The target is a DUF5615 domain-containing protein from the archaeal family Sulfolobaceae, and the binder is a 120-residue nanobody.

Target sequence: MIPIIFDLSLKGFYKWCKKRLEYLGFEPMVTPYRYDYQIMIYAELINGIVVTTDKDFLKFKRAVVLKNDKYEKMYVRMLKEIHRILEA

Starting nanobody: EVQLVESGGGLVQAGGSLRLSCAASGFTFSNAAATWYRQAPGKEREWVAAISSGGSTAYADSVKGRFTISRDNSKNTVYLQMNSLKPEDTAVYYCNVLTLLGRYEPVDYWGQGTQVTVSS

The site centres on the target's largely hydrophobic helical stretch from Tyr37 to Ile46, flanked by strands and loops. The nanobody meets it mainly through its CDR2 and CDR3 loops. Numbering runs sequentially along each chain, without an antibody scheme, and all substitutions are in the nanobody. Every structure and outcome here is computed; none is measured.

Problem: In the first round, what does S53W do in CDR2?

Solution: It is predicted to impair binding severely. Ser53 only grazes target Glu44 and Leu45, and with tryptophan no reliable pose emerges. The large ring may not fit here.

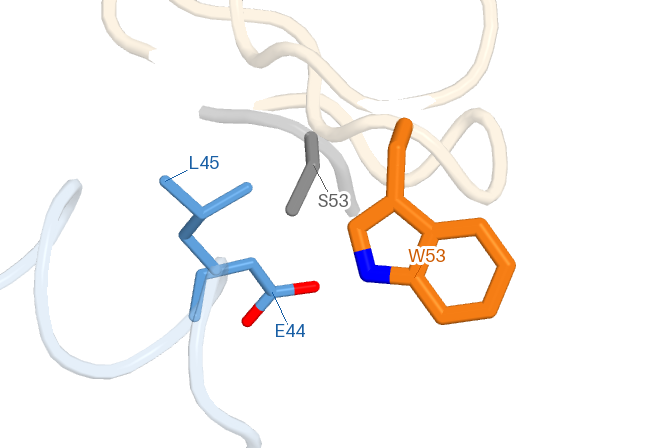
S53W beside target Glu44 and Leu45, with the old side chain gray, the new one orange and target residues blue. Only one of the repeated predictions is pictured each time, with dashes for its possible hydrogen bonds; the text follows the consensus of the predictions, so the two can differ.

Problem: How does S53N fare at the same position?

Solution: It is a predicted gain and becomes the current lead. Asn53 rests against target Leu45, although the binder's Gly54 loses its backbone hydrogen bond to target Glu44. A modest extension probably reaches the helix without crowding it.

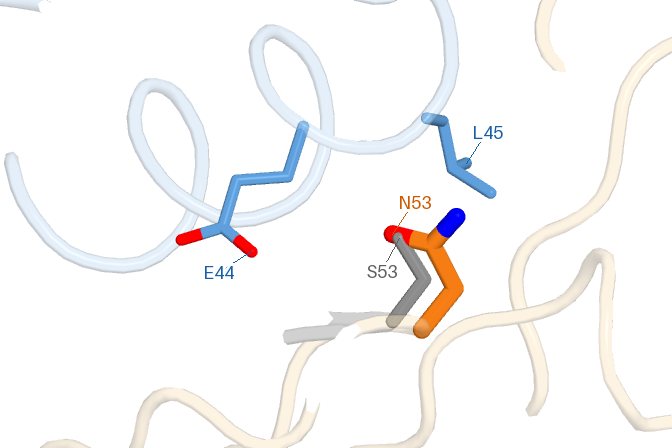
S53N with target Glu44 and Leu45.

Problem: What happens with G54R in CDR2 and L100F in CDR3?

Solution: The pair is expected to reduce affinity sharply. Arg54 hydrogen-bonds to target Asn47 but sits near the like charge of target Arg62. Phe100 keeps leucine's contact with target Leu45 and loses target Ile46. Repulsion or poorer packing could be responsible.

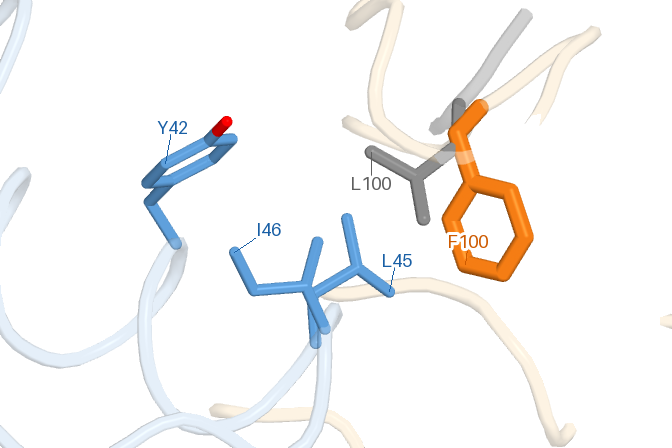
L100F with target Tyr42, Leu45 and Ile46.

Problem: Does T99S in CDR3 matter?

Solution: Predicted binding is about the same, so the lead stands. Both side chains merely brush target Leu45, suggesting that threonine's methyl group contributes little.

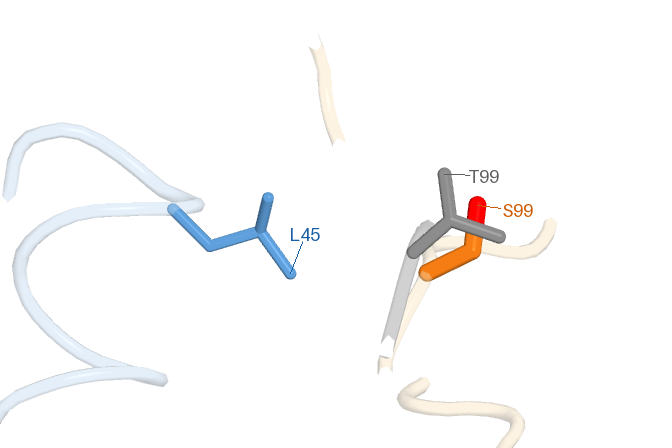
T99S with target Leu45.

Problem: What about T57L in CDR2?

Solution: No real change in affinity is expected, and Thr57 stays. Leucine, like threonine, hardly reaches target Met40, so its extra hydrophobic surface seems to go unused.

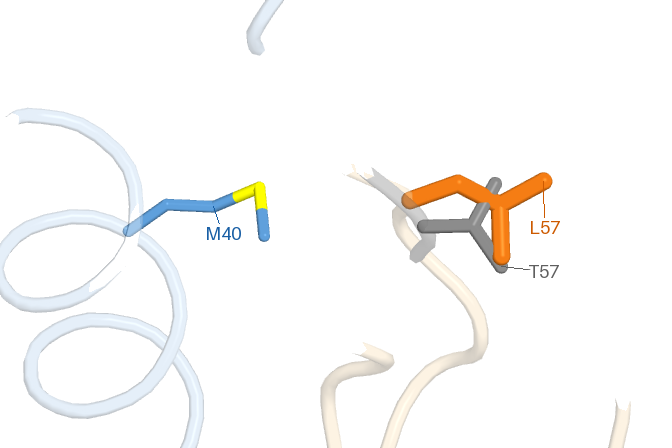
T57L with target Met40.

Problem: What follows from Y104K in CDR3?

Solution: The result is a large predicted loss. Tyr104 lies against target Pro3, Glu27, Met29 and Ile46, hydrogen-bonds to target Glu27, and uses its backbone to bond with target Tyr42. Lysine holds no stable contact, and the binder's Arg103 loses its salt bridge to target Glu27. A flexible, charged chain apparently cannot replace the ring on this mostly nonpolar patch.

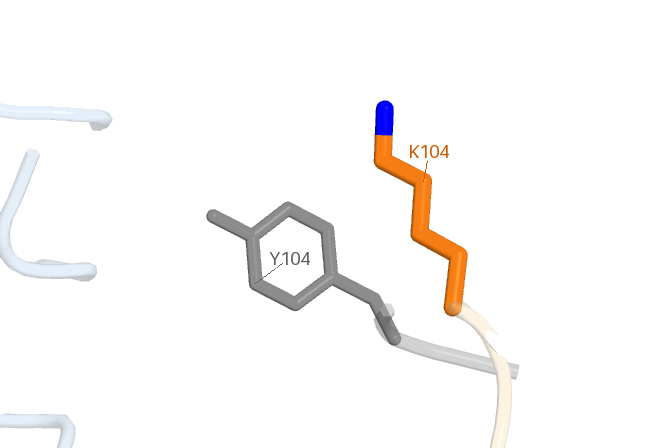
Y104K, with the old binder overlaid on the new pose and no target residue near enough to draw.

Problem: How do A33S in CDR1 and L100Y in CDR3 fare together?

Solution: They are predicted to diminish binding. Ser33 adds a hydrogen bond to the backbone of target Ile41, and Tyr100 retains contact with target Leu45 and Ile46. However, the binder's Tyr104 loses its hydrogen bond to target Glu27, a possible cost that cannot be assigned to either substitution.

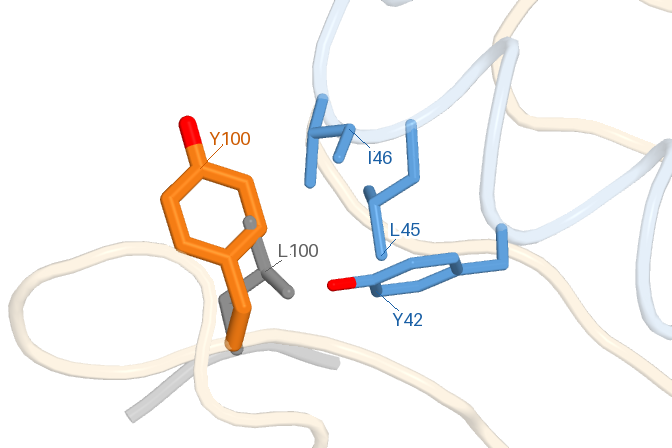
L100Y with target Tyr42, Leu45 and Ile46.

Problem: What does combining N53L with L100I do?

Solution: This design is expected to be a much weaker binder. Leu53 adds packing against target Glu44, and Ile100 against target Tyr42. Meanwhile, the binder's Ser56 loses its hydrogen bond to target Glu44, though Gly54 regains one. These mixed changes do not readily explain so large a drop.

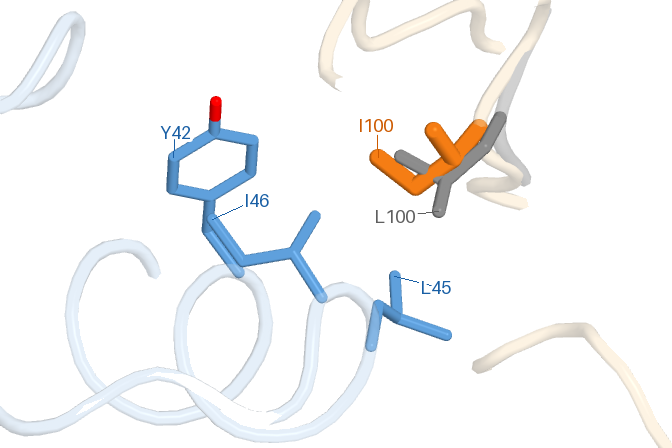
L100I with target Tyr42, Leu45 and Ile46.

Problem: How does the lead respond to S52D in CDR2 with Y104F?

Solution: Predicted binding falls steeply. Ser52 hydrogen-bonds to target Glu44, whereas Asp52 puts a negative charge beside it, and the binder's Ser56 loses its bond there too. Phe104 preserves the ring's packing but lacks the hydroxyl that bonds to target Glu27. Charge repulsion is a plausible cause, though the two effects are not separated.

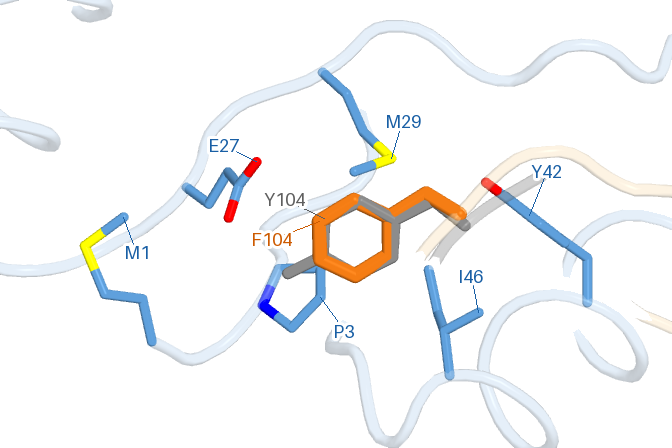
Y104F with target Met1, Pro3, Glu27, Met29, Tyr42 and Ile46.

Problem: What comes of N53R together with R103P in CDR3?

Solution: They are predicted to impair binding greatly. Arg53 gains hydrogen bonds to target Asn47 and the backbone of target Glu44 and Leu45. Pro103, however, gives up the salt bridge to target Glu27 and finds no lasting partner. That loss, or proline's constraint on the loop, may outweigh the new bonds.

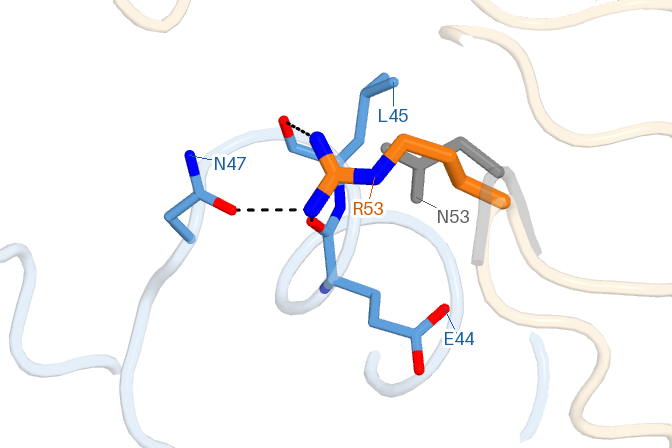
N53R with target Glu44, Leu45 and Asn47.

Problem: Does A58P in CDR2 make a difference?

Solution: Expected affinity is essentially unchanged, and the lead keeps alanine. Ala58 skims target Tyr37 and Met40, while proline settles against that tyrosine, evidently too small an addition to count.

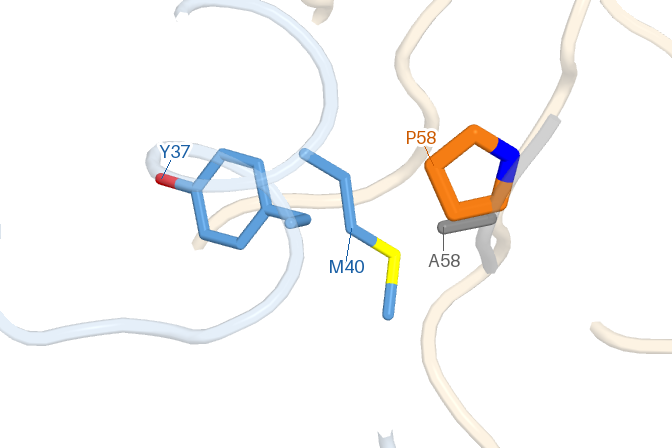
A58P with target Tyr37 and Met40.

Problem: What do Y104V and P106M do to CDR3?

Solution: Together they give a predicted loss. Val104 keeps the backbone hydrogen bond to target Tyr42 but none of tyrosine's side-chain contacts. Met106 still touches target Tyr42 and trades target Tyr33 for Leu45. Losing the ring at position 104 is a likely contributor, in line with Y104K.

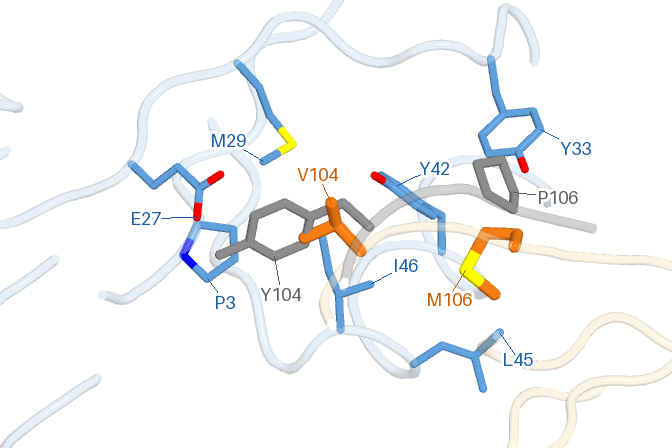
Y104V and P106M with target Pro3, Glu27, Met29, Tyr33, Tyr42, Leu45 and Ile46.

Problem: What happens when CDR2 takes both S56R and A58F?

Solution: The pair is predicted to boost binding, and this design becomes the current lead. Arg56 replaces serine's hydrogen bond to target Glu44 with a salt bridge and reaches target Phe60. Phe58 covers target Tyr37, Met40 and Ile41, a hydrophobic surface that alanine leaves largely untouched. The binder's Ala33, Ser52 and Leu98 all release target Ile41, while Gly54 recovers its bond to target Glu44.

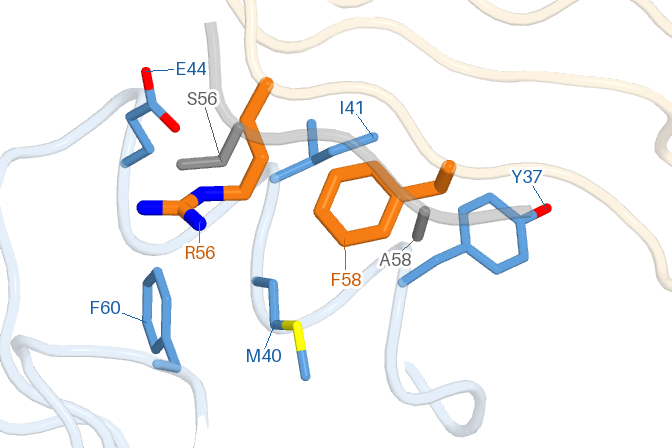
A58F and S56R with target Tyr37, Met40, Ile41, Glu44 and Phe60.

Problem: Starting from this lead, what does F58S do?

Solution: It is expected to reduce affinity. Serine scarcely reaches target Tyr37 and leaves target Met40 and Ile41 to other residues. Since Arg56 is still present, this suggests that the ring makes a contribution of its own.

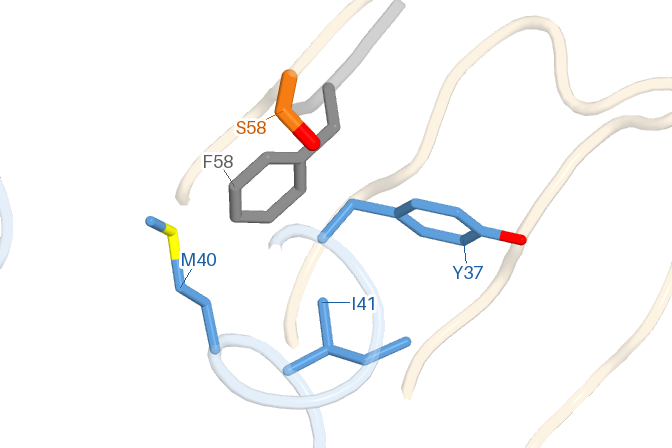
F58S with target Tyr37, Met40 and Ile41.

Problem: And what does F58Y do?

Solution: Predicted binding holds level, so Phe58 remains. Tyrosine covers the same target residues, Tyr37, Met40 and Ile41, although the binder's Arg56 loses its salt bridge. Either ring appears to serve.

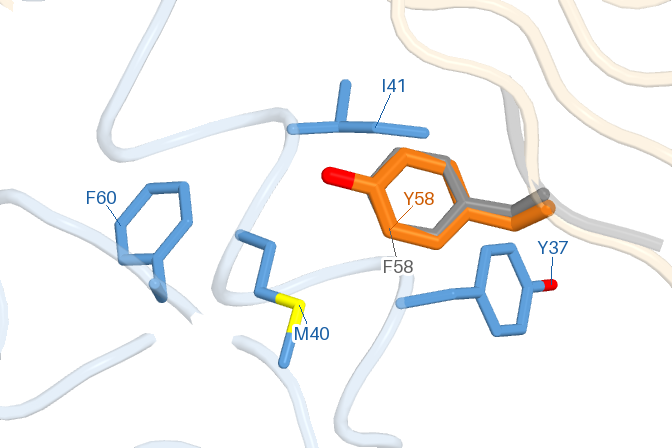
F58Y with target Tyr37, Met40, Ile41 and Phe60.

Problem: How does R56L compare with the lead?

Solution: It is expected to bind about equally well and is not carried forward. Leucine keeps the contact with target Phe60 without the salt bridge to target Glu44, so that charge pair looks dispensable.

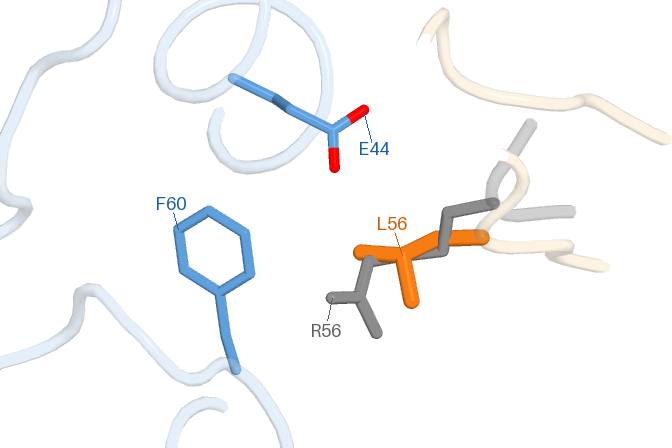
R56L with target Glu44 and Phe60.

Problem: What is the effect of L98K in CDR3?

Solution: There is no clear predicted change, and Leu98 stays. Lysine keeps the packing against target Leu45 and hydrogen-bonds to target Tyr33. That may offset the binder's loss of the Arg56 salt bridge and of Pro106's contact with target Tyr33.

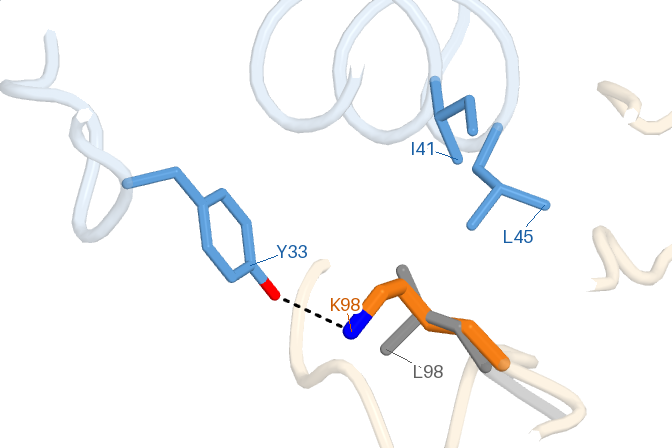
L98K with target Tyr33, Ile41 and Leu45.

Problem: How does L98F fare in the same spot?

Solution: It is predicted to diminish binding sharply. Phe98 touches target Tyr33, Ile41 and Tyr42 as well as Leu45, while the binder's Pro106 loses target Tyr33. Lysine breaks that contact too without a penalty, so it cannot be the whole explanation. A rigid ring may crowd a space that flexible chains can fit.

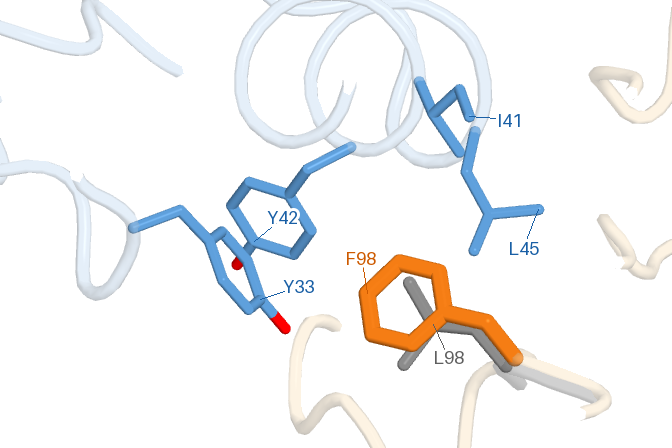
L98F with target Tyr33, Ile41, Tyr42 and Leu45.

The best design overall carries S53N, S56R and A58F. It is expected to be a much stronger binder than the starting nanobody, with moderate confidence in the modelled interface.

Final nanobody: EVQLVESGGGLVQAGGSLRLSCAASGFTFSNAAATWYRQAPGKEREWVAAISNGGRTFYADSVKGRFTISRDNSKNTVYLQMNSLKPEDTAVYYCNVLTLLGRYEPVDYWGQGTQVTVSS

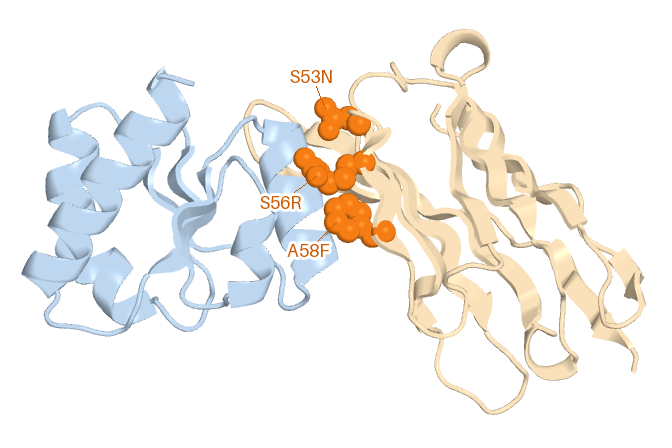
The final complex, with the target pale blue, the binder pale orange and side chains that differ from the start as orange spheres.

For this target, the predictions favor an aromatic ring at each of two binder positions: phenylalanine or tyrosine at 58, over target Tyr37, Met40 and Ile41, and tyrosine at 104, by target Pro3, Glu27, Met29 and Ile46. Along the helix, they favor asparagine at binder position 53 and leucine or lysine at 98, both against target Leu45, with arginine or leucine at 56 reaching target Phe60. The binder's Ser52, Gly54, Leu100, Arg103 and Pro106 are sensible to keep, though they are changed only in paired substitutions.

The predictions argue against tryptophan at binder position 53, phenylalanine at 98, serine at 58 and lysine at 104. More tentatively, they discourage placing like charges beside target Glu44 or Arg62. Extra contacts alone are a poor guide, since several designs gain them and are still predicted to bind less well.